The target was the ribosomal silencing factor RsfS from Chloroflexota: MILQPPEIARLVTEIASDKQAIDVVVLDVHASCSFADYFVVCSGDSERQLNAIWDSILDALKEQGVLPLHKEGPAGSGWLLADFGAVVVHIFAPAEREYYQLEQLWKDAVPVLRIQ

The starting design was a 71-residue minibinder: RVKIRQLAERKYLVEYEGEEIEAPIFYAGGYTLVIFVRPDGTREVAEVPTPSPVSSAEELERVVEAALALL

The predicted pose of the binder on its target:
């Protein structure tokens, strides 16, 4: 049972939503991003929630045999990142999401799923 | 020639050609990614191929210079 990139992105979205993440978006970035097919971007209101979203995603994907190639934090920076290869997950505090505007940096990115 | 000062975890201040630019940096998929946030609010990303995350000040300078050249 091997999850494909769209299935990974959908599972991440479901987990983030279950953990009350705000404004969960899947961006198809394959046209302009050199390293990934999808970004999943979401927000949490506190360091504790950022860590809860993060840990739940890591745990659930591990149960499916999917481990990250690289992870960056800490939650205190307001930006957690998990690199699953073709899918990269970004979890922001709201101020940092607005500041970086990551969703607009890859000009040809297409939002393919959004859960507000 | 760039001058770089660390502002926070994974975020730097880059002095380049008389301008100060905030630059968060992260690593994914064999690339170091540098996001340039200018004072006027414009944002650009550069993808610099590196074999691993940046681990020294000298490497950081080279990566940021390469990132600026890609803009």
């Amino acid at each position: 049972m091997i999850l494909q990139p769209p299935e990974i992105a959908r599972l991440v979205t479901e987990i983030a939503s279950d953990k009350q993440a705000i404004d969960v978006v899947v961006l198809d970035v394959h046209a302009s991003c050199s390293f990934a097919d999808y970004f999943v971007v979401c927000s949490g209101d506190s360091e504790r929630q950022l860590n809860a979203i993060w840990d739940s995603i890591l745990d659930a994907l591990k149960e499916q045999g999917v481990l990250p190639l690289h992870k960056e934090g800490p939650a205190g920076s307001g930006w957690l990142l998990a690199d699953f290869g073709a899918v990269v997950v970004h979890i922001f505090a709201p101020a940092e999401r607005e500041y970086y505007q990551l969703e607009q940096l890859w000009k040809d990115a297409v939002p393919v799923l959004r859960i507000q | 020639r760039v001058k770089i000062r660390q502002l926070a975890e994974r975020k730097y201040l880059v002095e380049y050609e008389g301008e100060e630019i905030e630059a968060p940096i992260f690593y994914a998929g064999g690339y170091t990614l540098v996001i340039f946030v200018r004072p006027d609010g414009t944002r650009e990303v550069a993808e610099v191929p590196t074999p691993s995350p940046v681990s020294s000040a000298e490497e950081l300078e080279r990566v940021v210079e390469a990132a600026l050249a890609l803009l």

The binder laid three strands against a site where target Phe35, Trp79, Leu81, Leu105 and Trp106 offered nonpolar surface. Around them lay target Ser34, Asp83, a stretch from His70 to Ser77, and the helical Tyr99 and Tyr100. Every structure and outcome here was computed, and none was measured in an assay. Each mutant was built on the best design so far, the incumbent, and compared with it.

R10A/I25V/E44I gave a predicted loss. From a binder loop, Arg10 had formed a salt bridge with target Glu72 and hydrogen bonds to Ser77 and the backbone of Gly73 and Trp79. Alanine kept none of these. Binder positions 25 and 44 only grazed the target before and after, making the arginine the likeliest cause, though it was not tested alone.

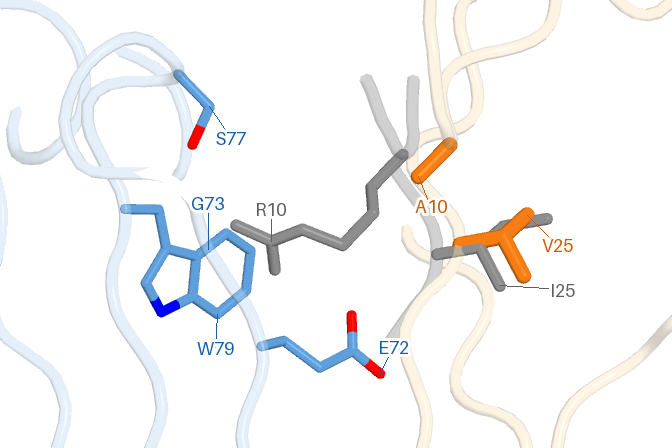
R10A and I25V near target Glu72, Gly73, Ser77 and Trp79, with old side chains gray, new ones orange and target residues blue. Here and below, any dashes link polar atoms that lie close in one sampled model; the description keeps to bonds found in a majority of the models.

L33R weakened the modelled interaction. Leu33, on the binder's fourth strand, had rested against target Phe35 and Trp106. Arginine instead reached target Asp37 and Phe39, while binder Glu47 lost hold of target Ser34. A new salt bridge with Asp37 apparently could not repay the loss of that aromatic packing and the neighbouring hydrogen bonds.

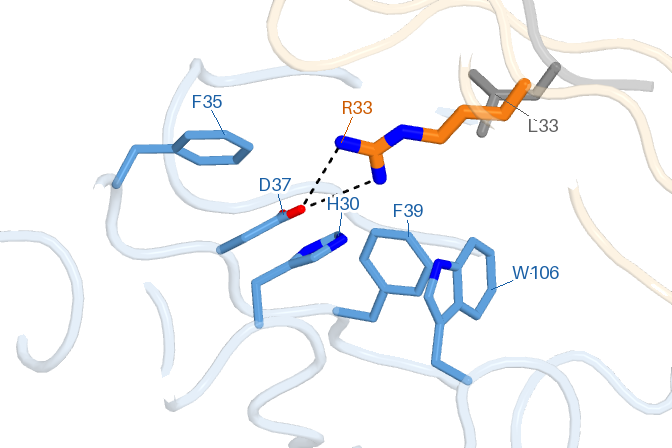
L33R among target Phe35, Asp37, Phe39 and Trp106.

K11P/P24E/L33E ranked far lower, and its placement on the target was too uncertain to read contacts from. Binder Pro24 had lain against target Tyr100, and Leu33 against Phe35 and Trp106, so both glutamates brought charge to aromatic surfaces. Proline may also have distorted the binder's second strand.

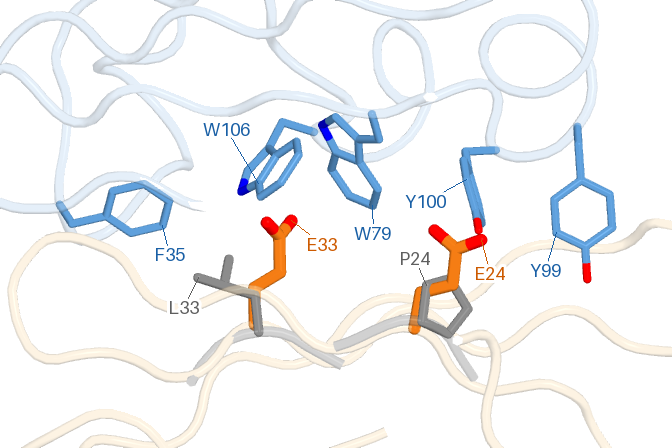
L33E and P24E, laid onto the incumbent's pose, with target Phe35, Tyr100 and Trp106.

With R43I, the modelled interface deteriorated. Arg43, on the binder's fifth strand, had donated a hydrogen bond to the backbone of target Tyr99 and leaned on Gln101. Isoleucine touched Gln101 and Leu105 but has no side-chain donor, suggesting that the bond was worth more than the added packing.

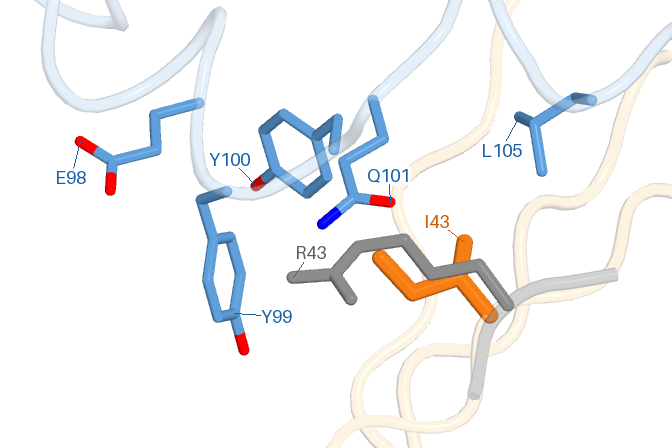
R43I beside target Tyr99, Gln101 and Leu105.

E9F/K11E/V45Y produced a predicted loss. Binder Phe9 extended the loop's contact from target Pro74 to Gly73 and Ser77, while position 11 stayed peripheral. Binder Tyr45 kept valine's contacts with target Leu105 and Trp106 and added a hydrogen bond to the latter. These richer contacts did not explain the result.

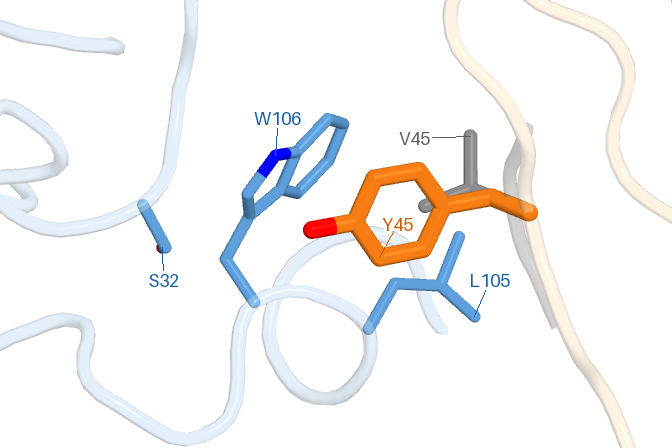
V45Y next to target Leu105 and Trp106.

E44D left the ranking essentially unchanged. Either acid at this binder position only brushed target Leu105, so shortening the side chain had little to disturb.

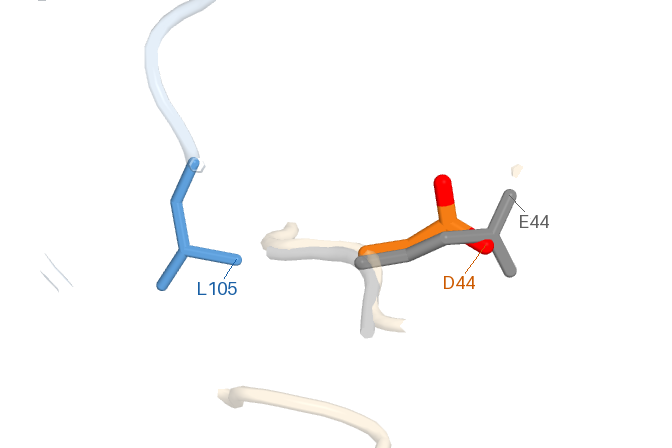
E44D near target Leu105.

Y27W/V37I/E47D ranked about level with the incumbent. Binder Trp27 preserved the packing on target His70 and the backbone hydrogen bond to Glu72, and Ile37 still met target Tyr99. Binder Glu47 had engaged target Ser34, Phe35 and Trp106, whereas the shorter aspartate only hydrogen-bonded to Ser34. Either that sufficed or the other substitutions compensated.

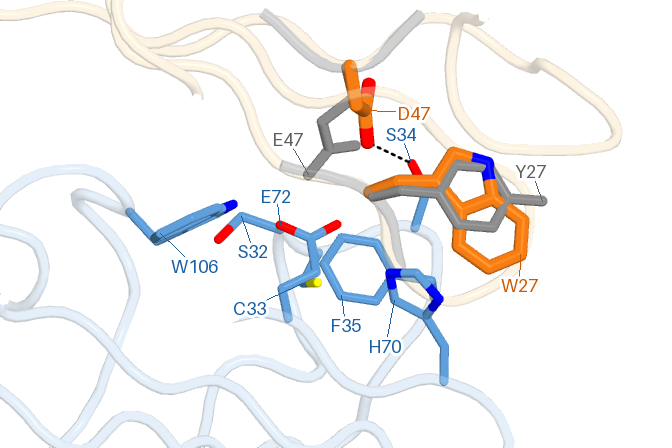
E47D and Y27W with target Ser34, Phe35, His70, Glu72 and Trp106.

G29V made the modelled interaction weaker. The binder loop kept its backbone hydrogen bond to target Asp83, and valine added contact with Phe35 and Gly85. Glycine can adopt backbone angles that a branched residue resists, so loop strain is a plausible cause that the contacts would not reveal.

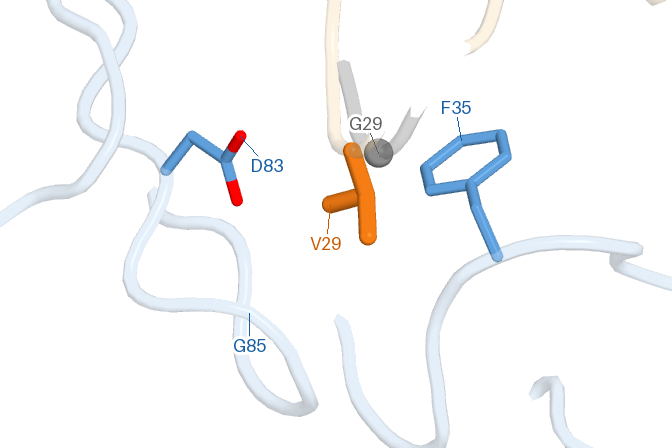
G29V beside target Phe35, Asp83 and Gly85.

R10V/G29K/Y31H brought a large predicted loss. Binder Val10 gave up the arginine's salt bridge to target Glu72 and its hydrogen bonds. Binder Lys29 touched target Phe35 and Gly85, as valine had there, and His31 traded packing on target Ser34 for a hydrogen bond. Losing both Arg10 and Gly29 echoed earlier losses, although their shares could not be separated.

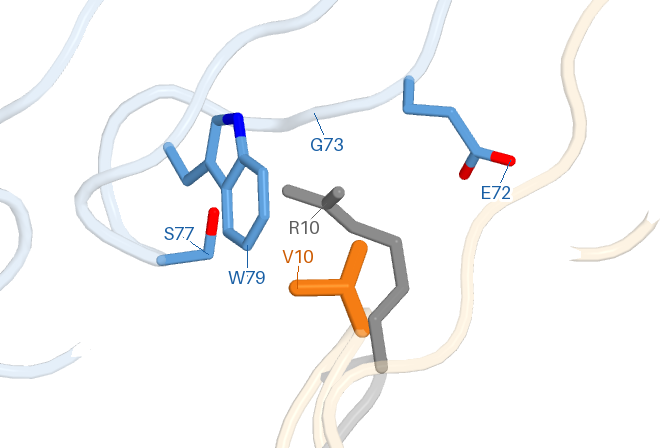
R10V with target Glu72, Gly73, Ser77 and Trp79.

Y12F/Y27F/V37H ranked lower. Binder position 12 had no lasting contact, Phe27 kept tyrosine's interactions and added a backbone hydrogen bond to target His70, and His37 still met target Tyr99. The contacts offered no clear explanation, though histidine is more polar than the valine it replaced.

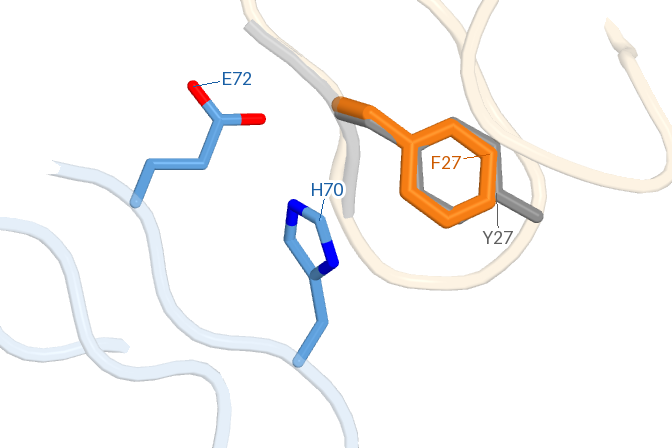
Y27F against target His70 and Glu72.

E22R/I35D/V37I made no appreciable difference to the prediction. Binder Arg22 hydrogen-bonded to the backbone of target Tyr99, while binder Arg43 lost its own bond there. Binder Asp35 retained target Leu105 but not Trp79, and Ile37 slipped off Tyr99. Binder Arg10 picked up contacts with target Ser77, Trp79 and Tyr100, so gains and losses may have cancelled.

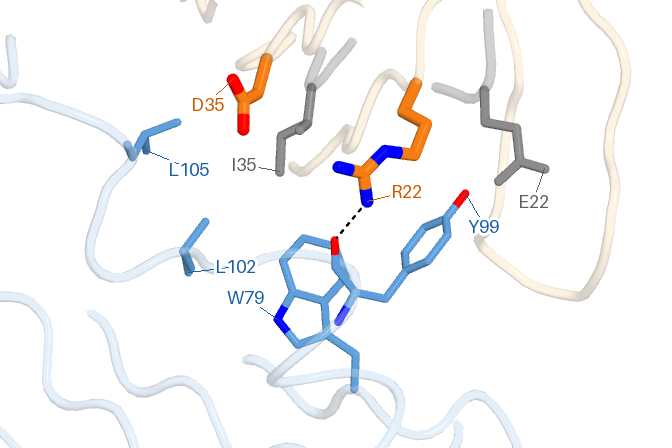
I35D and E22R with target Trp79, Tyr99 and Leu105.

L33V yielded a predicted gain and became the incumbent. Valine kept leucine's contacts with target Phe35 and Trp106, and binder Phe26 now reached both rings too, while leaving target Leu102. The smaller side chain, well suited to a strand, probably made room for Phe26 while keeping the patch nonpolar.

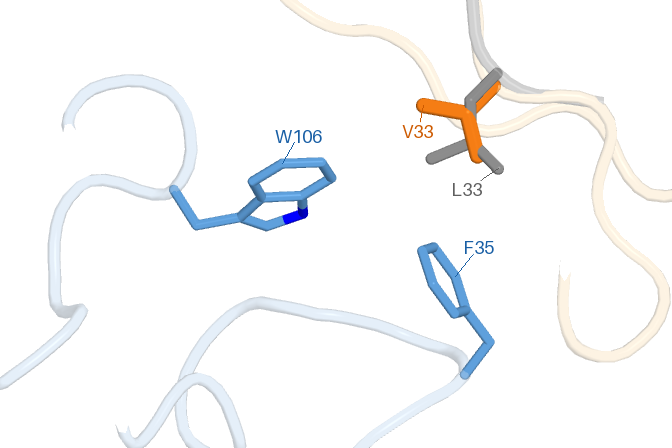
L33V against target Phe35 and Trp106.

V45W, built on that design, ranked lower. Tryptophan still lay against target Leu105 and Trp106 and added a hydrogen bond to the Leu105 backbone, but binder Glu47 lost its bond to Trp106. Together with the earlier tyrosine mutant, this suggested that a large ring fits poorly here.

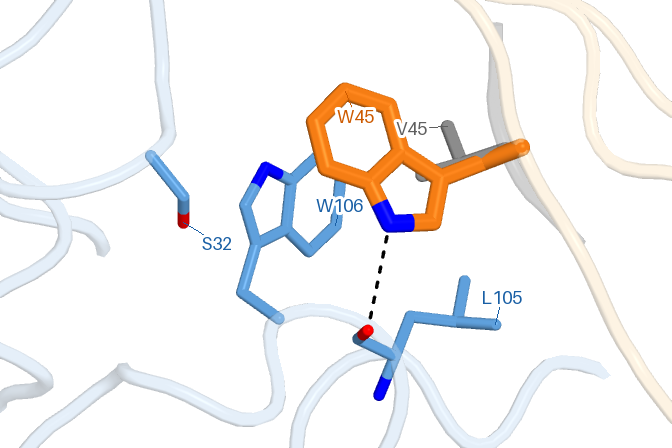
V45W beside target Leu105 and Trp106.

E47M caused the modelled interface to deteriorate. Methionine spread over target Cys33, Ser34, Phe35 and Trp106 but lacked glutamate's hydrogen bonds to Ser34 and Trp106, and binder Phe26 lost touch with Trp106. Since aspartate had kept a bond to Ser34 in a level mutant, this position seemed to need a good hydrogen-bond acceptor.

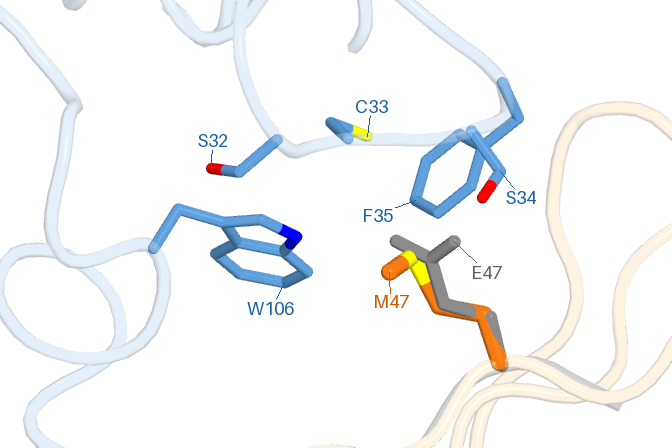
E47M among target Cys33, Ser34, Phe35 and Trp106.

A28D weakened the modelled interaction sharply. Ala28, on the binder's third strand, had nestled against target Phe35 and Asp83. Aspartate also reached target Val88, but set its negative charge close to Asp83, and binder Gly29 lost its backbone bond to that residue. Repulsion in a tight space was the likely cause.

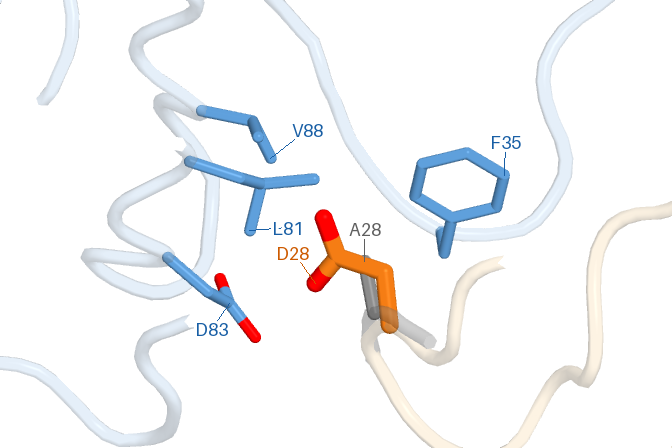
A28D with target Phe35, Asp83 and Val88.

R38F had no evident effect on the ranking. Neither side chain at this position on the binder's fourth strand made a persistent contact with the target.

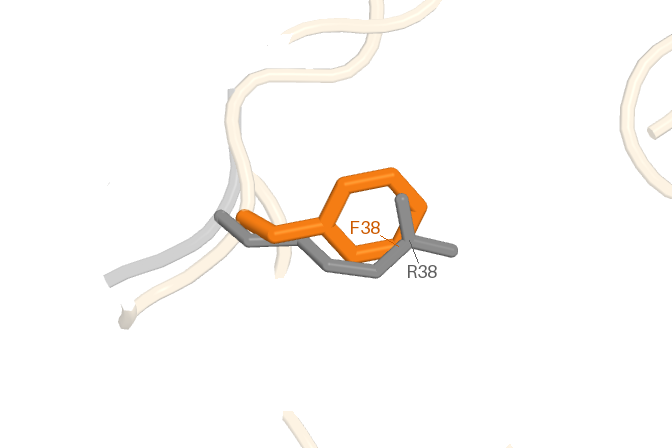
R38F, with no target residue close enough to be drawn.

P24G/E44R/S55A strengthened the modelled interaction, and all three substitutions were carried forward. Binder Gly24 largely relinquished proline's contact with target Tyr100, which binder Ile35 now touched. Binder Arg44 only skimmed target Leu105, and position 55 stayed out of contact. Removing the proline may have let the strands settle differently, but no substitution was isolated.

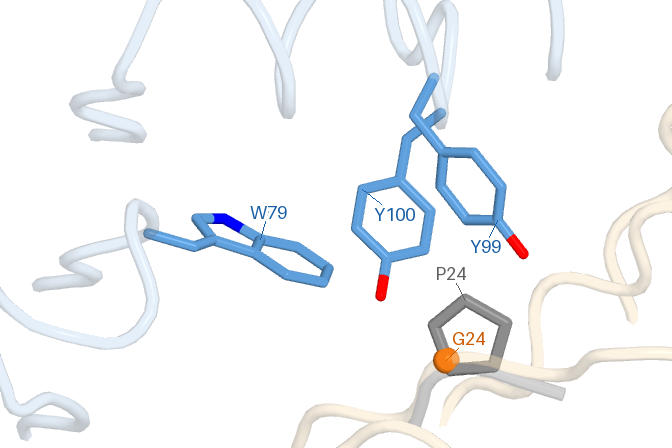
P24G near target Trp79, Tyr99 and Tyr100.

V33E resulted in a predicted loss against this new incumbent. Binder Glu33 kept contact with target Phe35 but lost Trp106. As with arginine earlier, a charged side chain appeared ill suited to this aromatic patch.

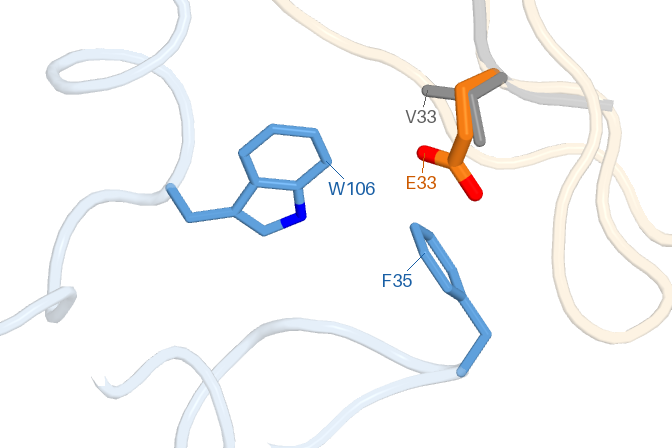
V33E with target Phe35 and Trp106.

The best design overall carried P24G/L33V/E44R/S55A. It ranked far higher than the start and had a confidently predicted interface.

Its sequence was: RVKIRQLAERKYLVEYEGEEIEAGIFYAGGYTVVIFVRPDGTRRVAEVPTPSPVASAEELERVVEAALALL

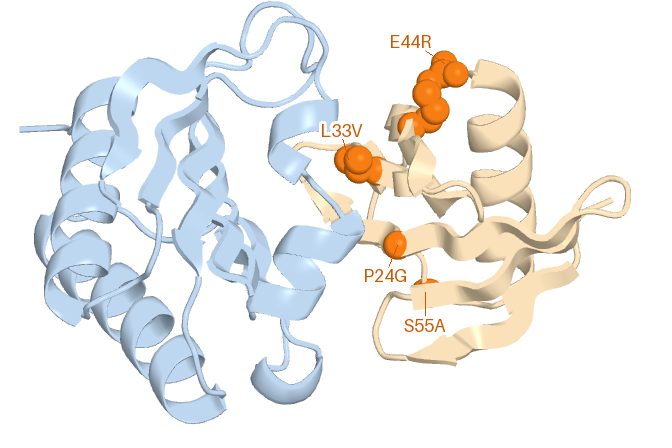
The final complex, with the target pale blue, the binder pale orange and side chains that differ from the start as orange spheres.

On this target, the predictions favored a compact nonpolar centre. Binder Phe26, never substituted, lay against target Phe35, Trp79, Leu81, His90 and Trp106. Beside it, position 33 did best as valine and poorly with either charge, and position 45 preferred valine to a large ring. Binder Ala28 and Gly29 suited the surface around target Asp83, where an acid at 28 or a side chain at 29 was disfavored.

Around that centre, the predictions favored keeping the polar anchors: binder Arg43 for the backbone of target Tyr99, an acid at binder position 47 for target Ser34, and probably binder Arg10 for target Glu72. Glycine at binder position 24 was supported only in combination with Arg44 and Ala55, while positions 38 and 44 were tolerant of the changes tried singly. The changes to avoid were charge against the aromatic patch, like charge beside target Asp83, and extra nonpolar contact bought at the cost of an anchoring hydrogen bond.